# Fitting a nanobody to a proteic killer suppression protein

This site on the bacterial proteic killer suppression protein mixes acidic side chains with aromatic and aliphatic ones, spread over helices and loops. A binder has to cover the greasy patches without leaving nearby polar groups short of partners.

Target sequence: MIKSFADKQTQELYSKGKSKKFPADVAPRAARKLEYVDLAVQLEDLKVPPGNRLHPLSGNRQGQHAISINDQWRICFRFEDGDAYEVEVCDYH

Starting nanobody: EVQLVESGGGQVETGGSLRLSCQASGSDFERYRFAWFRQRPGKEREFVATIIVILDIITYGSSVKGRFTISRDNAKSTVYLQMNSLKPEDTAVYYCYAHRLLKESWGQGTQVTVSS

This is the structural model for those sequences.
């Protein structure tokens, strides 16, 4: 279950299912992927579907994981004891 | 909001089998994660099994793995728990649980009693 968001834009997108703060081609797909993060009970649940490309992050995001929205956007989060924290829709570098 | 009604509880002998049902009322059954929890006498509520319906991902608690099977019928909006090789330790109130969109829903519970 998602227990916290890293920013209000991501929280608004998930709560309303839409947001003008994200590109129009990104927002619907991001909202759907946020549902997967909310439904997961263990990190490996997010390996499905394979397009998620679940992976750990490094550098200033060490201790986080990501799933892909597209080539430019991802959902970043910390996953502990079946819950997701600091969930963020962010630009992929 | 989804409402959950459990059924199929009762009394059964050690080594026997029982099938619990959880009927979900409401739309979007396939968008839910369902689970079974149980509360044994004098114990906290504990995880038994879960299914993420749209992804078909199933997870079991270690104490029931290999004996219990969670399944669903999307057309009937129903989740099942098949319990085989029952032990006295499985005596508990069994609760159906559903999760979607940061919201949780619980059934009222059904009693399972396994006699020696």
């Amino acid at each position: 279950m998602i227990k916290s968001f890293a920013d209000k834009q991501t929280q608004e997108l998930y709560s309303k299912g839409k947001s003008k703060k994200f590109p129009a081609d990104v927002a619907p797909r991001a909202a759907r992927k946020l549902e997967y993060v909310d439904l997961a009970v263990q990190l490996e649940d997010l390996k499905v579907p394979p397009g998620n490309r679940l992976h750990p992050l490094s550098g200033n995001r060490q201790g986080q994981h990501a799933i892909s929205i597209n080539d430019q956007w991802r959902i970043c989060f910390r996953f502990e004891d079946g819950d997701a924290y600091e969930v963020e829709v962010c630009d992929y570098h | 909001e989804v409402q959950l009604v459990e059924s199929g509880g009762g009394q059964v002998e050690t080594g026997g089998s029982l099938r619990l049902s959880c009927q979900a009322s409401g739309s979007d059954f396939e968008r839910y994660r369902f689970a079974w929890f149980r509360q044994r006498p004098g114990k906290e509520r504990e995880f038994v099994a879960t299914i993420i319906v749209i992804l078909d991902i199933i997870t079991y608690g270690s104490s029931v793995k290999g004996r219990f099977t969670i399944s669903r019928d999307n057309a009937k909006s129903t989740v099942y728990l098949q319990m085989n090789s029952l032990k006295p330790e499985d005596t508990a109130v069994y609760y159906c649980y559903a999760h979607r969109l940061l919201k949780e829903s619980w059934g009222q519970g059904t009693q399972v009693t396994v006699s020696s």

Numbering is sequential along each chain and follows no antibody scheme. Nothing here is measured: every structure and every outcome is a computed prediction. Each step edits the nanobody and is compared with the reference, the best design so far.

## 1. R31→A

R31, in CDR1, forms a salt bridge with the target's E35. The prediction for R31→A against the target is strongly unfavorable. No reliable pose emerges. Alanine offers no polar group in place of the bridge, which may matter in this setting.

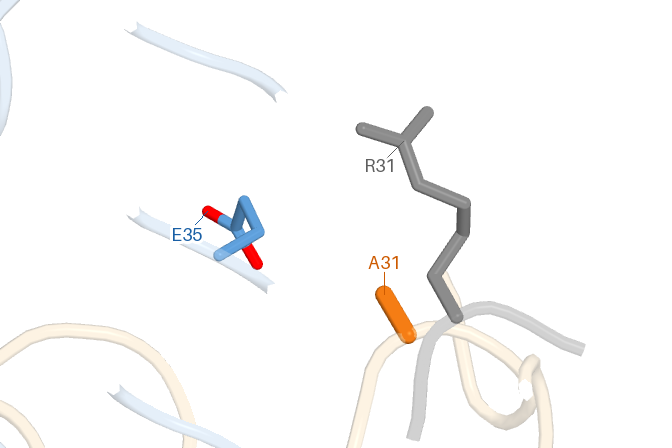
R31→A beside target E35, with the old side chain gray, the new one orange and the target blue. Throughout, dashed lines are the polar contacts of just the one model drawn; the text counts only contacts that most of the models share.

## 2. R33→H

R33, also in CDR1, hydrogen-bonds to the backbone of target L39 and rests against L39 and V41. Adding R33→H should make predicted binding much weaker. The complex becomes uncertain, perhaps because a short ring cannot reproduce arginine's reach.

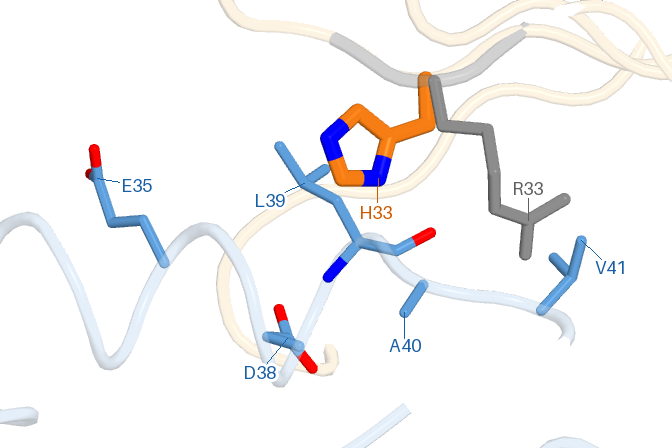
R33→H overlaid on the reference pose, with target E35, D38, L39, A40 and V41.

## 3. Y32→H + L101→P

Y32 in CDR1 grazes target L39. L101 in CDR3 lies against target Y14, and its backbone hydrogen-bonds to target D38. This variant is predicted to bind far less tightly than the reference. Its placement is unresolved. Proline lacks a backbone NH and could disrupt the D38 bond, but either edit may be responsible.

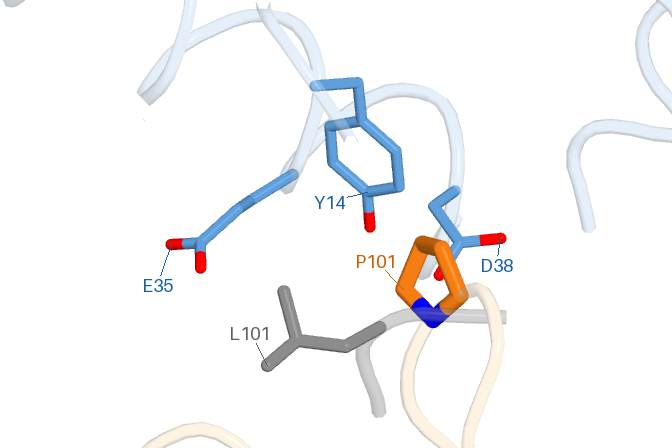
L101→P overlaid on the reference pose, with target Y14, E35 and D38.

## 4. L101→H

Here L101, with its contacts to target Y14 and D38, changes alone. If L101→H is made, modelled binding is likely to be much better. Histidine keeps both contacts, touches target S15 and adds a hydrogen bond to the Y14 backbone. A ring that both packs and hydrogen-bonds seems suited to this partly polar spot. The variant becomes the reference.

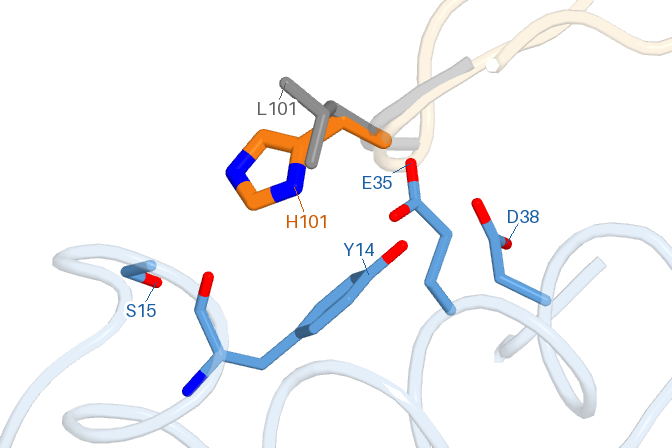
L101→H with target Y14, S15, E35 and D38.

## 5. I54→P

I54, in CDR2, brushes target Y36 and L39. I54→P is computed to be strongly unfavorable, and no dependable pose is found. Such light contacts hardly explain this; proline may strain the loop in its present sequence.

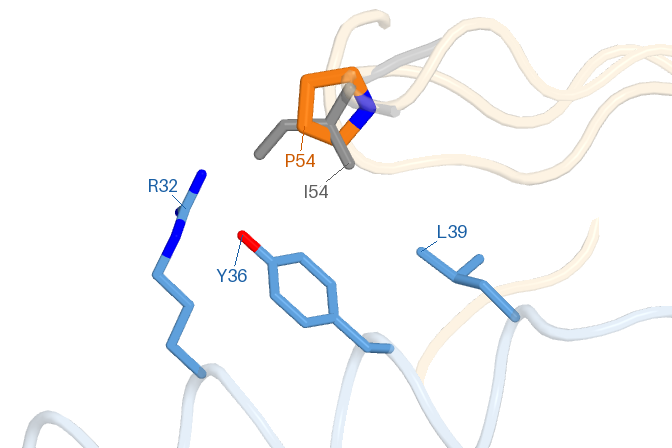
I54→P with target R32, Y36 and L39.

## 6. R33→K + H99→T

R33 holds target L39 and V41. H99, in CDR3, sits against target M1, D38 and L39 and hydrogen-bonds to both the side chain and backbone of D38. Adding R33→K + H99→T is expected to weaken binding greatly. The nanobody finds no settled position. Lysine keeps the charge but not arginine's geometry, and threonine is shorter than histidine; their effects cannot be separated.

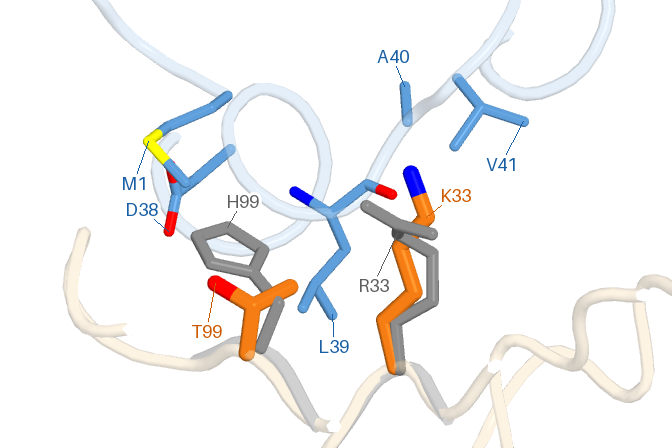
R33→K + H99→T overlaid on the reference pose, with target M1, D38, L39, A40 and V41.

## 7. D28→L

D28, in CDR1, has no lasting contact with the target. The D28→L variant is predicted to bind about as tightly as the reference. Leucine makes no stable contact either, which probably explains the indifference. The edit is set aside.

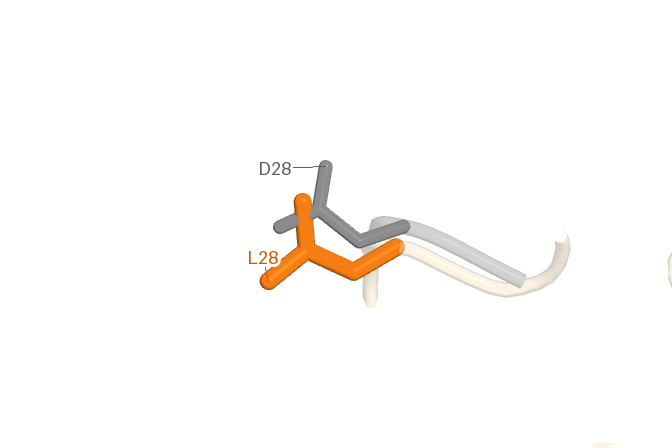
D28→L, with no target residue near enough to draw.

## 8. H101→G

H101 touches target Y14 and S15 and hydrogen-bonds to the Y14 backbone and, through its own backbone, to target D38. If H101→G is made, predicted binding is much poorer. No trustworthy pose remains. Glycine removes the ring and probably loosens CDR3.

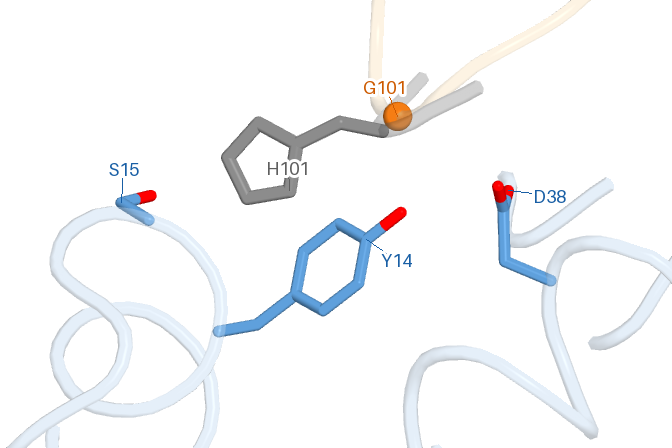
H101→G with target Y14, S15 and D38.

## 9. D28→L + R31→D

D28 makes no regular contact, while R31 pairs with target E35. D28→L + R31→D is predicted to be favorable. L28 stays clear, D31 only skims target L39, and binder H101 gains a hydrogen bond to E35.

Since D28→L alone changes little, R31→D is the likely contributor. Removing arginine may free E35 for H101, a partner absent when alanine was tried in step 1. Both edits enter the reference.

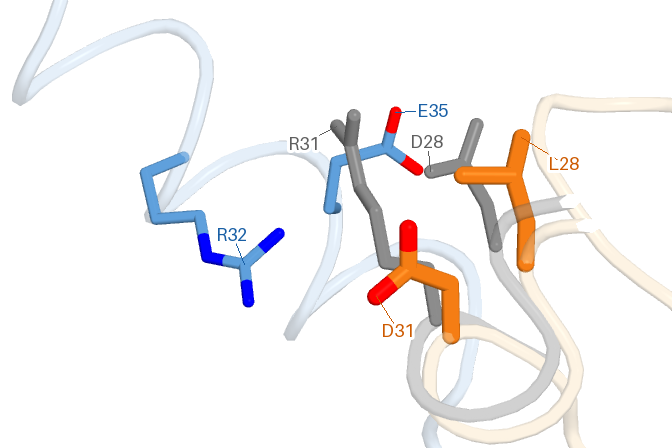
D28→L + R31→D with target R32 and E35.

## 10. L102→E

L102, in CDR3, nestles against target I2 and Y14, and its backbone hydrogen-bonds to target D38. Adding L102→E should make computed binding far weaker. The pose is no longer well defined. A carboxylate is probably costly on a greasy patch next to acidic D38.

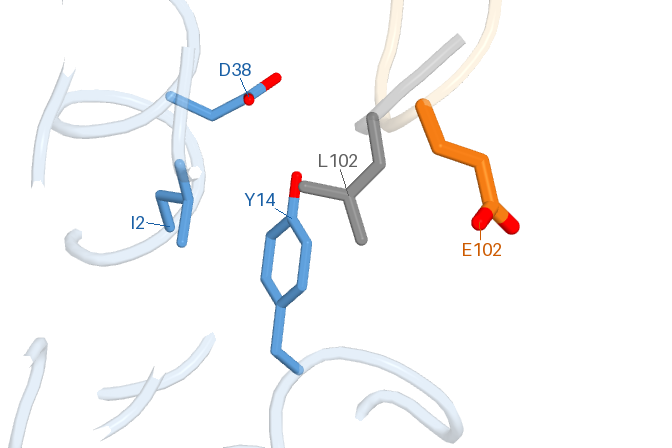
L102→E with target I2, Y14 and D38.

## 11. I54→P + I57→V

In CDR2, I54 now grazes only target Y36, and I57 leans on target D45. This variant is predicted to bind much less tightly than the reference. V57 touches target D45 and V48, but P54 has no consistent contact. Binder H99 loses its bond to the target's D38 backbone and its packing against L39, suggesting that the pair disturbs the fit beyond CDR2.

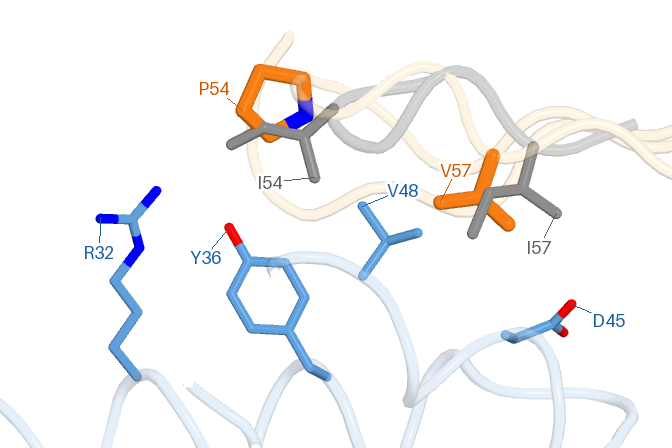
I54→P + I57→V with target R32, Y36, D45 and V48.

## 12. R33→T

R33 bonds to the backbone of target L39 and covers L39 and V41. If R33→T is made, modelled binding is likely to be far poorer. Threonine retains both L39 interactions but loses V41, and the pose shifts. Binder H99 loses a hydrogen bond to target D38, and binder H101 its bond to the target's Y14 backbone. Arginine's length may help keep CDR3 in register.

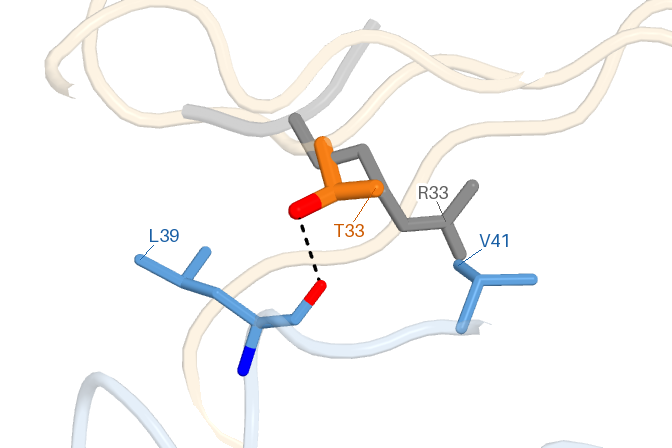
R33→T with target L39 and V41.

## 13. I54→P + D56→G

I54 lightly touches target Y36, and D56, also in CDR2, has no persistent contact. The prediction for I54→P + D56→G is favorable. P54 now settles against target L39, while G56 remains out of contact.

Proline fares badly in steps 5 and 11, so glycine may give the loop the freedom to accommodate it. D56→G is never tried alone, however, and could help in its own right. Both edits join the reference.

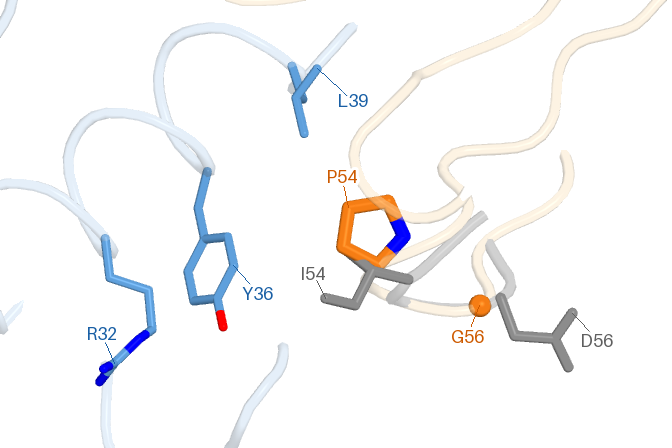
I54→P + D56→G with target R32, Y36 and L39.

## 14. H101→I

H101 now lies against target Y14 and E35, hydrogen-bonding to E35 and the Y14 backbone while its own backbone binds target D38. Adding H101→I should weaken predicted binding sharply. No convincing pose results. Isoleucine cannot form side-chain hydrogen bonds, and since leucine supported a pose here, branching near the backbone may also hurt.

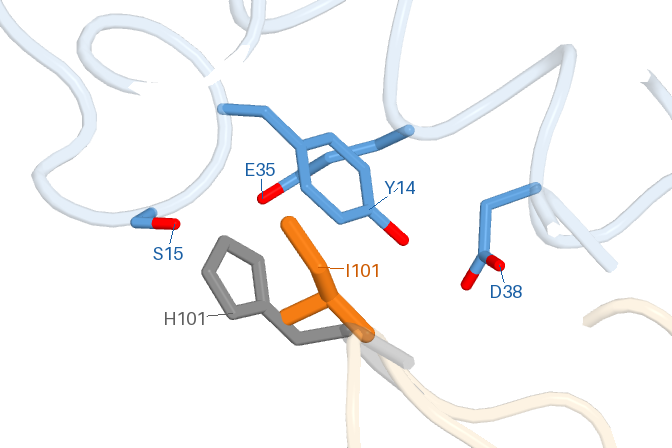
H101→I with target Y14, S15, E35 and D38.

## 15. L55→E + E104→Q

L55 in CDR2 rests on target Y36, and E104 in CDR3 on target M1. The variant is expected to bind far less tightly than the reference. Its position is uncertain. Glutamate may suit the aromatic surface poorly, though losing the E104 charge could also contribute.

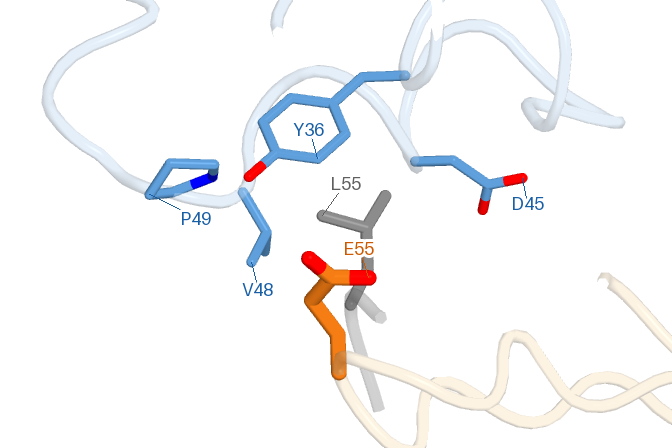
L55→E overlaid on the reference pose, with target Y36, D45, V48 and P49.

## 16. T59→L

T59, in CDR2, makes only glancing contact with target Q42. If T59→L is made, computed binding is likely to be much poorer. Leucine packs against Q42, so the contacts do not explain the loss.

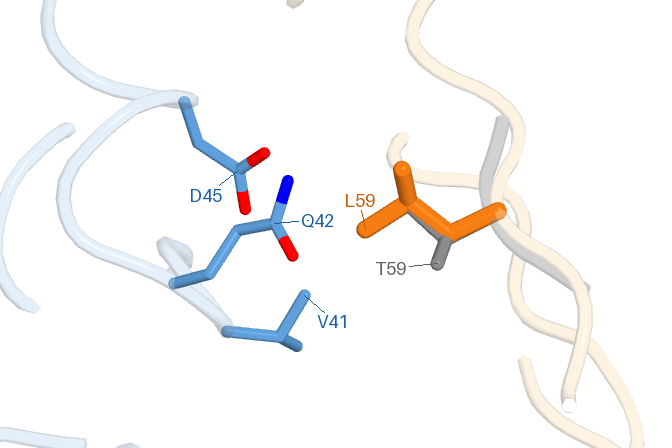
T59→L with target V41, Q42 and D45.

## 17. R33→Q + L102→I

R33 engages target L39 and V41, and L102 engages target I2, Y14 and D38. R33→Q + L102→I is predicted to be strongly unfavorable. No reliable pose forms. Glutamine shortens position 33 and isoleucine reshapes position 102; either could spoil the fit.

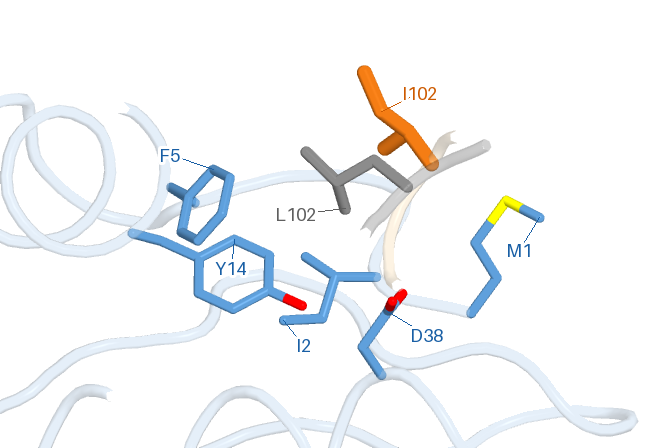
L102→I overlaid on the reference pose, with target M1, I2, F5, Y14 and D38.

## The resulting design

The best design comes from step 13 and carries D28→L + R31→D + I54→P + D56→G + L101→H. Its interface is modelled with confidence, and it is predicted to bind far better than the start.

Final nanobody: EVQLVESGGGQVETGGSLRLSCQASGSLFEDYRFAWFRQRPGKEREFVATIIVPLGIITYGSSVKGRFTISRDNAKSTVYLQMNSLKPEDTAVYYCYAHRHLKESWGQGTQVTVSS

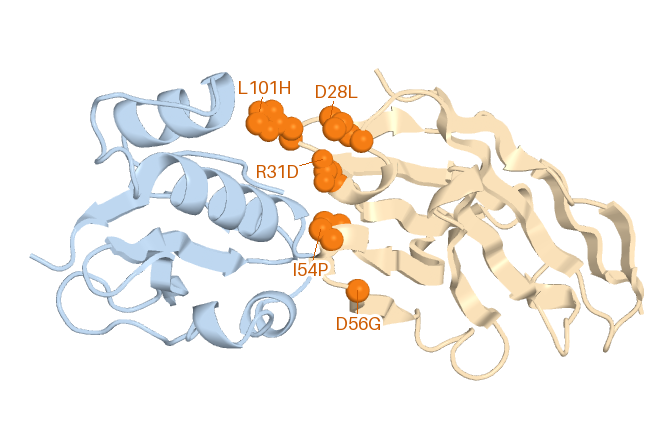
The final complex, with the target pale blue, the binder pale orange and side chains that differ from the start as orange spheres.

## What this target wants

The predictions favor an interface centred on target D38 and L39. Binder H99 and the backbones at 101 and 102 hydrogen-bond to D38, while the long binder R33 spans L39 and V41. Position 101 does best with histidine, which packs and hydrogen-bonds at target Y14 and E35. With that histidine present, aspartate is favored over arginine at 31.

Nonpolar side chains complete the modelled interface: binder L102 on target I2 and Y14, L55 on Y36, I52 on L39 and D45, and I57 on D45 and V48. Binder E104 contacts target M1. The preferences at 55, 57, 99 and 104 are less certain, since these change only in paired edits.

The predictions argue against shortening R33, placing glycine or isoleucine at 101, an acid at 102 or leucine at 59, and introducing proline at 54 without glycine at 56.